# Mutating a nanobody against a BppU N-terminal domain-containing protein

The target is a BppU N-terminal domain-containing protein from Bacillales.

Target sequence: MTARNQNFVMYAGDTVEIEVPVANTDLTGVTIKWAMKRSVKGDNTLYRETPSGIEITDAAAGIFMIKLESIDTKDLIGSFYHEAELMDAIGNVSTIMTGTITIKPSGV

Starting nanobody, numbered sequentially: QVQLVESGGGLVQAGGSLRLSCVVSGSTIEDYLVGWYRQAPGKQRELVAAINQEGYKLYVDSVKGRFTISKDNAKKTVYLQMNSLKPEDTADYFCNLYLDEGGEDEVWGQGTQVTVSS

Folding the sequences together gives this model.
Amino acid sequence: MTARNQNFVMYAGDTVEIEVPVANTDLTGVTIKWAMKRSVKGDNTLYRETPSGIEITDAAAGIFMIKLESIDTKDLIGSFYHEAELMDAIGNVSTIMTGTITIKPSGV
Amino acid sequence: QVQLVESGGGLVQAGGSLRLSCVVSGSTIEDYLVGWYRQAPGKQRELVAAINQEGYKLYVDSVKGRFTISKDNAKKTVYLQMNSLKPEDTADYFCNLYLDEGGEDEVWGQGTQVTVSS
Repeated sequence: MTARNQNFVMYAGDTVEIEVPVANTDLTGVTIKWAMKRSVKGDNTLYRETPSGIEITDAAAGIFMIKLESIDTKDLIGSFYHEAELMDAIGNVSTIMTGTITIKPSGV
Repeated sequence: QVQLVESGGGLVQAGGSLRLSCVVSGSTIEDYLVGWYRQAPGKQRELVAAINQEGYKLYVDSVKGRFTISKDNAKKTVYLQMNSLKPEDTADYFCNLYLDEGGEDEVWGQGTQVTVSS
């Protein structure tokens, strides 16, 4: 099940965490990968994979966090596509969310 | 026309808690990105937290673990539960709603003041 249109707006250079609830899914033993790109077909602008930059905070409830550091976004402006994939313990892969992150210049 | 009205601000001692509410009229909230921003005197307005249509949440690091954003779609209300308040959290707090996916069509409330004394 893919949660589409998971859209966010943030300011460039903010350190933020995105909390993602995966409905009806136990995250025990899974690997999560996340990427942000200028376009669906483009190279990764940012990449995260468990446990580096992605923390499963409640496996039974299906909740994980993606951390974006100030250095990752301080020079970025505009609209980016993002997606997350889940790989279970036997290696089955599914896309669990997609959307857009809009990065606005900081307010000066 | 869409209007946002914040409430719940006030004076509180450091370590205390407050719950802010933002009531939206003229629109539903379930399909939109809604968030809390704050502005301290002499500083730029900054993002605090956001919640999207599916209930996905975004927090700035300075409030993570202390603040919780939530919403009630039926009541058209967005909440910010603020725990373990610090003097640095003193600011005017605004809710915001984006009517478009690109973040260009935004509506703001008038704000509610939070003052945290040491």

Every structure and binding outcome here comes from computational prediction rather than measurement.

## Y56V + E101T

The binder's Tyr56, in CDR2, lies against target Gln6, Phe8, Val20, Pro21 and Met97, while its Glu101, in CDR3, only grazes the surface. Would Y56V + E101T bind less well than the starting design, its parent?

No, predicted binding is about the same, and the parent stays. Valine keeps only target Phe8 and Val20, suggesting that the full ring is dispensable.

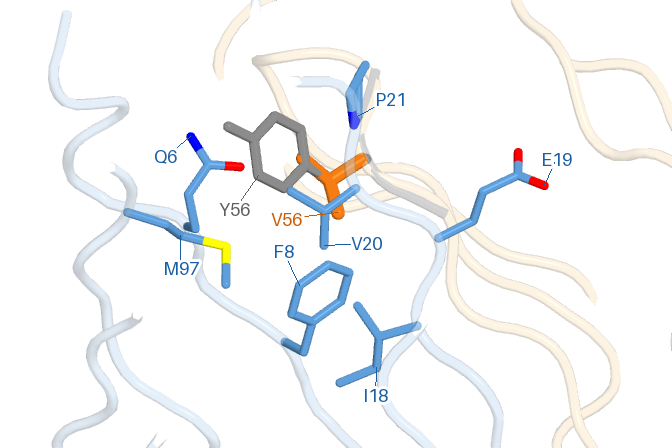
Y56V near target Gln6, Phe8 and Val20, with the old side chain gray, the new one orange and target residues blue. Throughout, dashed lines are the polar contacts of just the one model drawn; the text counts only contacts that most of the models share.

## K57I + Y98F

Binder Lys57 pairs backbones with target Glu19, and binder Tyr98 touches target Val9. Would K57I + Y98F make binding stronger?

No, predicted binding weakens sharply. Both contacts survive, but the salt bridge from binder Glu106 to target Lys104 disappears. Losing lysine's charge beside a glutamate may hurt, as may losing tyrosine's hydroxyl.

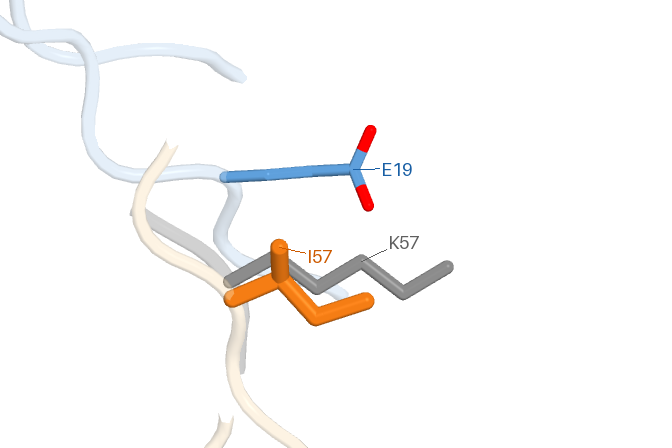
K57I beside target Glu19.

## L33W + K57Y

In CDR1, Leu33 rests on target Phe8 and Val9, while CDR2's Lys57 lies along target Glu19. Does L33W + K57Y weaken or strengthen the association?

It greatly weakens the predicted association, leaving no reliable binding arrangement to inspect. Tryptophan may be too bulky here.

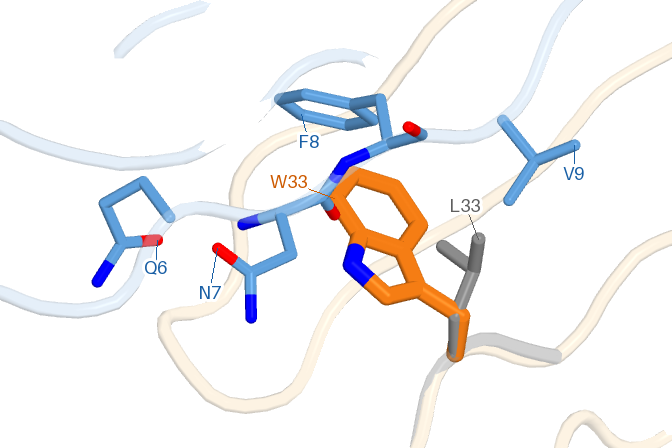
L33W laid onto the parent's pose, near target Phe8 and Val9.

## N52A + Y56V

In CDR2, Asn52 hydrogen-bonds to target Gln6, and both it and binder Tyr56 touch target Phe8. Is N52A + Y56V a stronger binder, a weaker one, or no different?

It is predicted to be stronger and becomes the parent. Both new side chains contact target Gln6 and Phe8, and the backbones of binder Glu54 and Val56 now bond to that glutamine. Together, the smaller residues may let the loop settle closer.

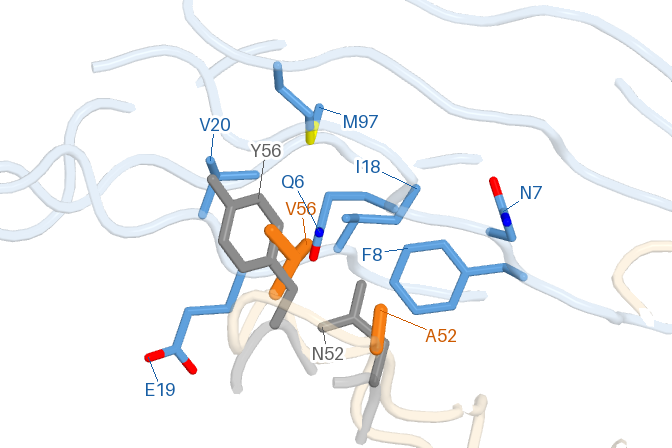
N52A and Y56V near target Gln6, Phe8 and Val20.

## A52L + Q53T + K57V + G103D

Binder Ala52 touches target Gln6 and Phe8, while binder Gln53, Lys57 and Gly103 hydrogen-bond to target Asn7, Glu19 and Lys104, respectively. Would this mutant bind less well than the parent?

Yes, predicted binding drops. Backbone bonds to target Gln6 and Lys104 vanish, perhaps because larger residues at 52 and 103 displace their loops.

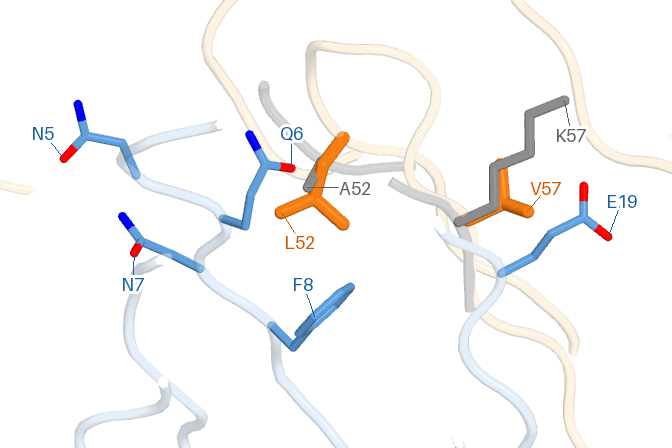
A52L and K57V near target Gln6, Phe8 and Glu19.

## E54L + G55N

Binder Glu54 touches target Ala3 and Gln6, while the neighboring Gly55 makes little contact. If the binder carried E54L + G55N, would it hold more tightly?

No, modelled binding stays about level, so the parent is kept. Leucine still reaches target Ala3, and a new backbone bond from binder Gln53 to target Gln6 may offset those lost.

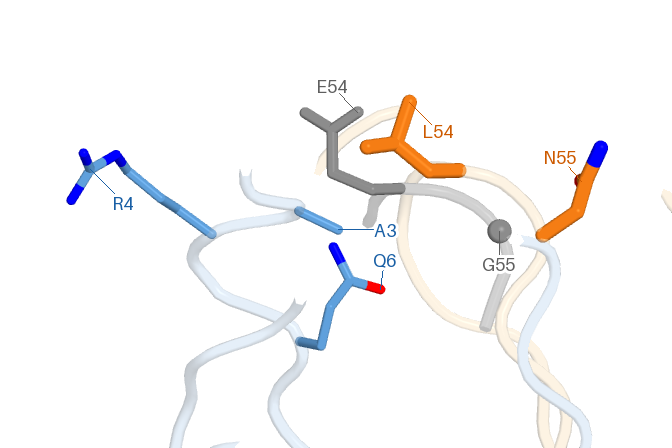
E54L and G55N near target Ala3, Arg4 and Gln6.

## L33I + L58N + E101D + G102L

Binder Leu33 covers target Phe8 and Val9, and binder Leu58 covers target Phe8, Val16 and Ile18. In CDR3, Glu101 meets target Asn7 and Gly102 skims target Thr102. Do these substitutions loosen or tighten the complex?

They are predicted to loosen it considerably. Ile33 loses target Val9, and Asn58 loses target Val16. A polar amide probably suits that hydrophobic patch poorly, though no substitution is isolated.

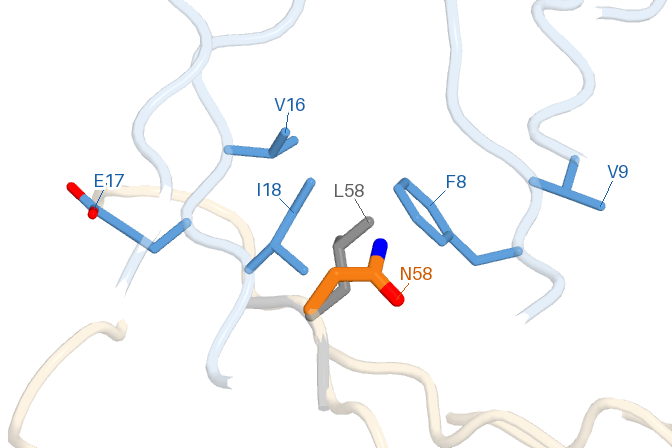
L58N near target Phe8, Val16 and Ile18.

## L58V + Y59V

Binder Leu58 occupies that hydrophobic patch, and the adjacent Tyr59 pairs backbones with target Glu17. Where does L58V + Y59V belong: stronger, weaker or unchanged?

Weaker, by prediction. The backbone pairing holds, but Val58 misses target Ile18, suggesting that reach matters too.

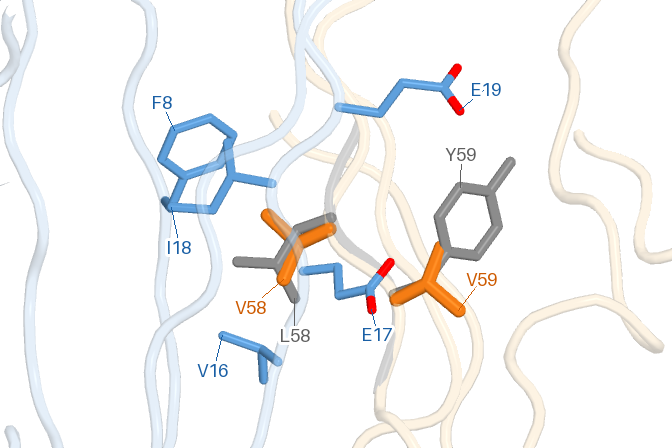
L58V and Y59V near target Val16, Glu17 and Ile18.

## Q53Y + G102S

Binder Gln53 bonds to the backbone of target Asn7, while binder Gly102 hardly reaches target Thr102. Would Q53Y + G102S bind less well?

Yes, it is expected to. Tyrosine loses the hydrogen bond, serine adds little, and CDR2 gives up contacts with target Gln6. The ring may fit this polar stretch badly.

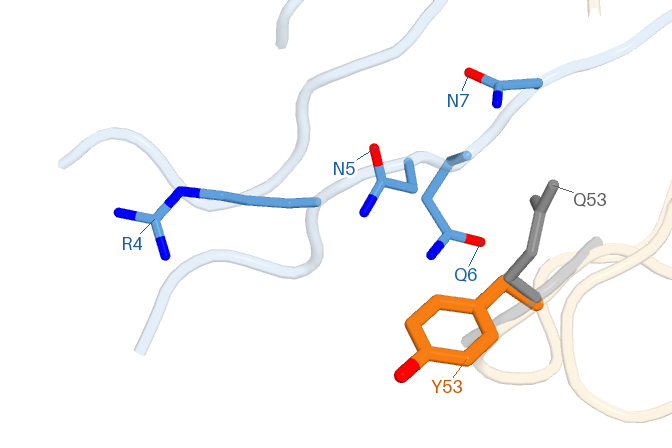
Q53Y near target Asn5, Gln6 and Asn7.

## G55N + E101P

Binder Gly55 brushes target Gln6 and Pro21, and binder Glu101 leans on target Asn7. Would binding get stronger with G55N + E101P?

Yes, predicted binding improves, making this the new parent. Asn55 makes little contact, while Pro101 keeps target Asn7 and adds a backbone bond to target Thr102. Proline may help by stiffening CDR3, although its effect is not isolated.

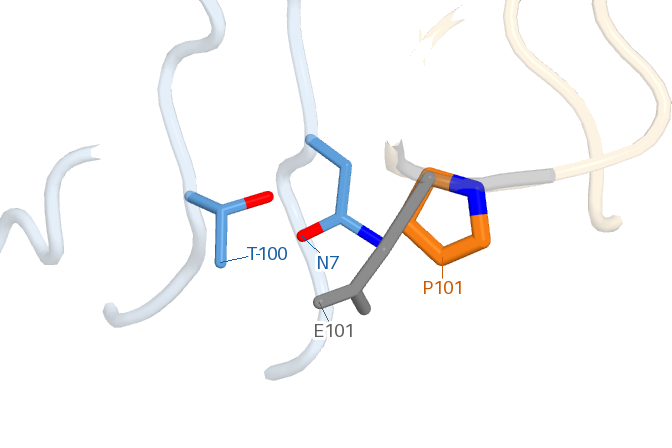
E101P near target Asn7 and Thr100.

## L58V + P101E

Binder Leu58 sits on target Phe8, Val16 and Ile18, and binder Pro101 engages target Asn7 and Thr102. Does L58V + P101E weaken or strengthen binding?

It weakens computed binding. Both positions keep their partners, so their contacts do not explain the drop, although framework Leu47 loses target Met10.

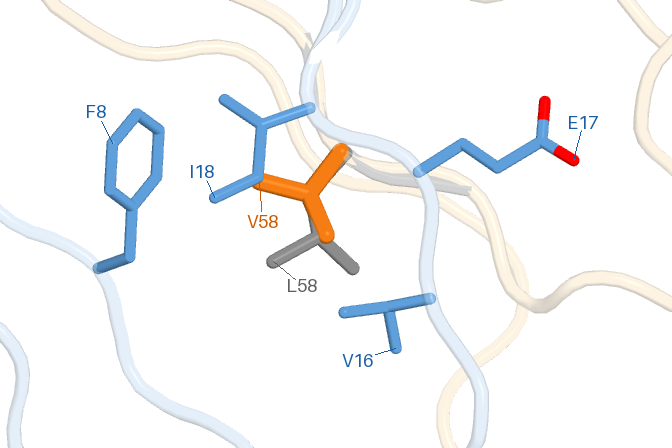
L58V near target Phe8, Val16 and Ile18.

## L58D + Y98S

The binder's Leu58 and Tyr98 both cover hydrophobic surface, including target Phe8 and Val9. Is L58D + Y98S stronger, weaker or much the same?

It is predicted to be far weaker, with no dependable placement on the target. Burying a charge and removing an aromatic ring could both be costly.

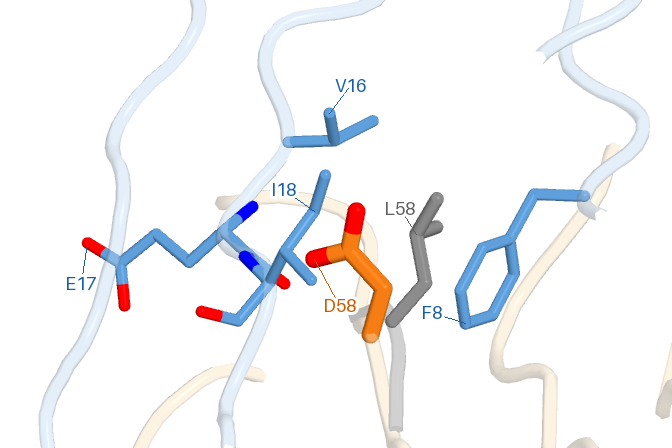
L58D laid onto the parent's pose, near target Phe8, Val16 and Ile18.

## L33R + V56A + Y59D + G103R

Binder Leu33 and Val56 share target Phe8, while binder Tyr59 and Gly103 make backbone bonds to target Glu17 and Lys104. Would this mutant fall behind the parent?

Yes, far behind in predicted binding, and its position is uncertain. Plausible causes include arginine on hydrophobic surface and like charges near target Glu17 and Lys104.

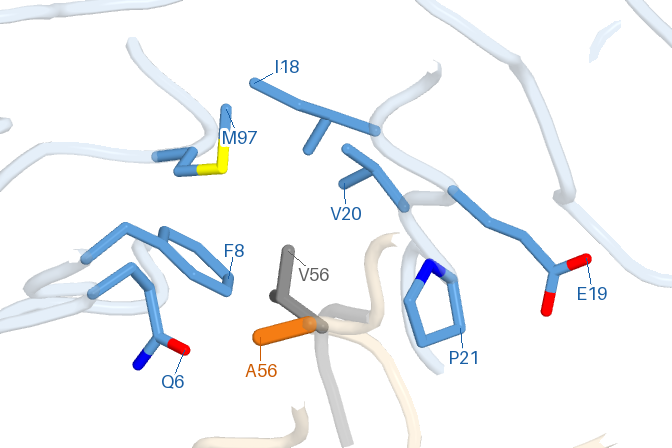
V56A laid onto the parent's pose, near target Phe8, Val20 and Met97.

## V56S + Y98W + P101L + G103I

Binder Val56 touches target Gln6, Phe8, Val20 and Met97. In CDR3, Tyr98, Pro101 and Gly103 meet target Val9, Asn7 and Lys104, respectively. Would these substitutions strengthen binding?

No, predicted binding hardly moves, and the parent stays. Ser56 hydrogen-bonds to target Gln6 and Trp98 retains target Val9. The new bonds may balance those lost to target Thr102 and Lys104.

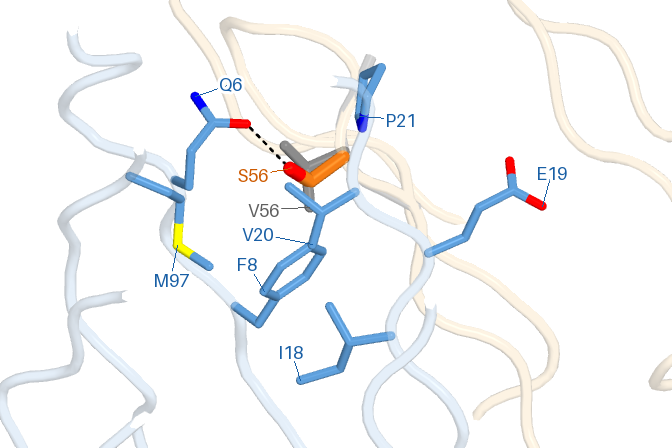
V56S near target Gln6, Phe8 and Val20.

## Q53S + G102Y + E104D + E106L

The binder's Gln53 and Gly102 now only graze the target, its Glu104 has no lasting contact, and its Glu106 forms a salt bridge with target Lys104. Does this mutant weaken or strengthen the association?

It strengthens the modelled association and becomes the parent. Ser53 hydrogen-bonds to target Gln6 and the Asn5 backbone. Tyr102 rests on target Ser79 and makes a backbone bond to target Lys104, while binder Asp104 takes over the salt bridge. The gain may come from either loop, or both.

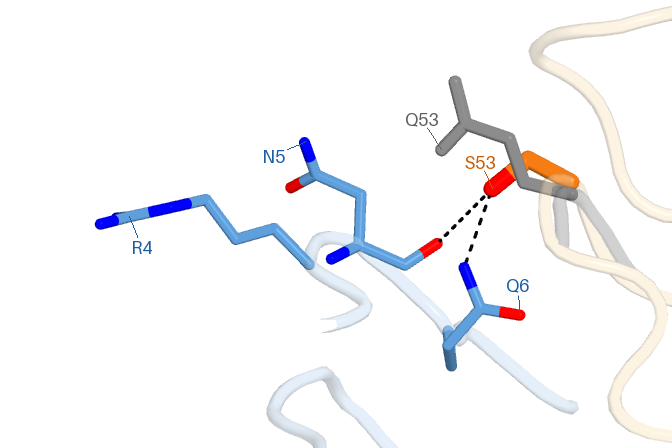
Q53S near target Arg4, Asn5 and Gln6.

## L33F + A52G + K57H + Y59M

Binder Leu33 and Ala52 press on target Phe8, while binder Lys57 and Tyr59 pair with the target's Glu19 and Glu17. Is this a stronger binder, a weaker one, or neither?

A much weaker one, according to the prediction. The backbone pairing persists, but Phe33 loses target Val9, Gly52 loses target Phe8, and framework Leu47 leaves target Met10 and Tyr11. Disrupted hydrophobic packing is a likely cause.

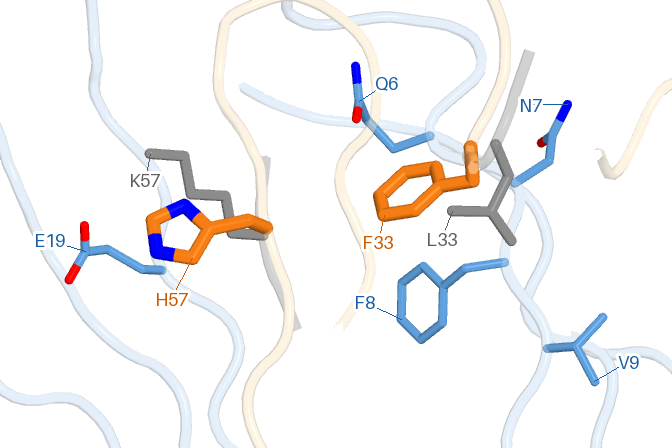
L33F and K57H near target Phe8, Val9 and Glu19.

## E54Y + N55Y + V56T + L58M

In CDR2, Glu54 makes a backbone bond to target Gln6, Asn55 contacts little, and Val56 and Leu58 both touch target Phe8. Would this mutant bind less well?

Yes, predicted binding declines. Met58 adds target Met10 and Thr56 bonds to target Gln6, but Tyr54 loses the backbone bond and Thr56 loses target Met97. Along with lost packing by framework Leu47, these losses may outweigh the gains.

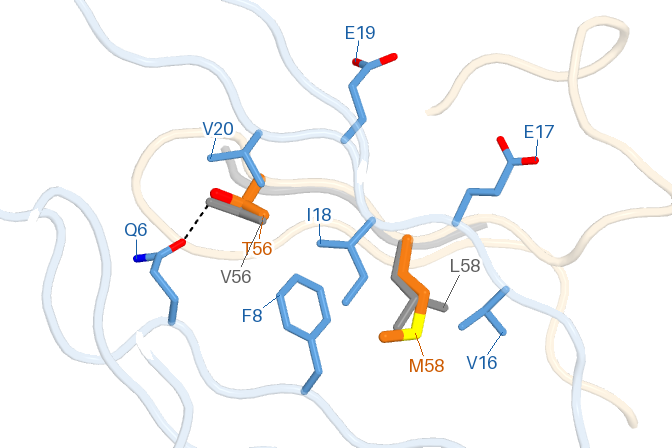
V56T and L58M near target Gln6, Phe8 and Ile18.

## Y98D + Y102F

Binder Tyr98 covers target Val9, and binder Tyr102 engages target Ser79 and Lys104. Would Y98D + Y102F tighten binding?

No, it is predicted to weaken it. Asp98 scarcely reaches target Val9, probably being too short and polar, while Phe102 keeps target Ser79 but loses the backbone bond to target Lys104.

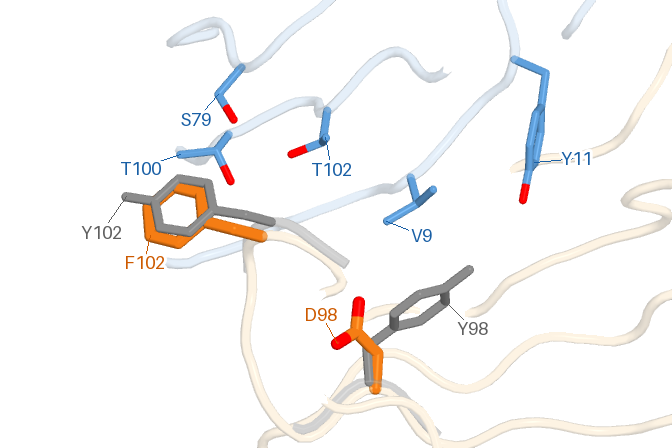
Y98D and Y102F near target Val9 and Ser79.

## The final design and what the target favors

The best design carries N52A + Q53S + G55N + Y56V + E101P + G102Y + E104D + E106L and is predicted to bind far better than the start, with a confidently modelled interface.

Final sequence: QVQLVESGGGLVQAGGSLRLSCVVSGSTIEDYLVGWYRQAPGKQRELVAAIASENVKLYVDSVKGRFTISKDNAKKTVYLQMNSLKPEDTADYFCNLYLDPYGDDLVWGQGTQVTVSS

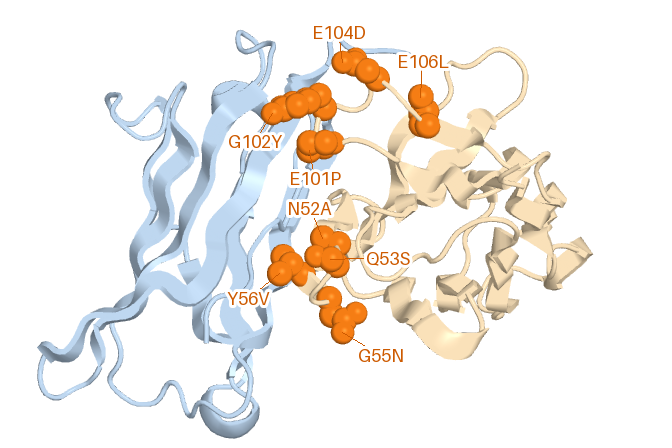
The final complex, with the target pale blue, the binder pale orange and side chains that differ from the start as orange spheres.

The predictions favor hydrophobic cover over target Phe8, Val9, Val16 and Ile18, supplied by binder Leu33, Leu58 and an aromatic residue at 98. Alongside, the backbones of binder Lys57, Tyr59 and Asp61 pair with target Glu19, Glu17 and Thr15. The framework adds packing on target Met10 and Tyr11, and salt bridges to target Glu17 and Lys67.

Near target Gln6, they favor small CDR2 side chains: Ala52, a hydrogen-bonding Ser53 and Val56. In CDR3, they favor Pro101, Tyr102 and an acidic partner for target Lys104.

They argue against polar or shorter residues at binder position 58, small polar ones at 98, bulk at 52 or 53, and replacing Leu33, Lys57 or Tyr59. Because every mutant combines substitutions, each of these preferences remains an inference.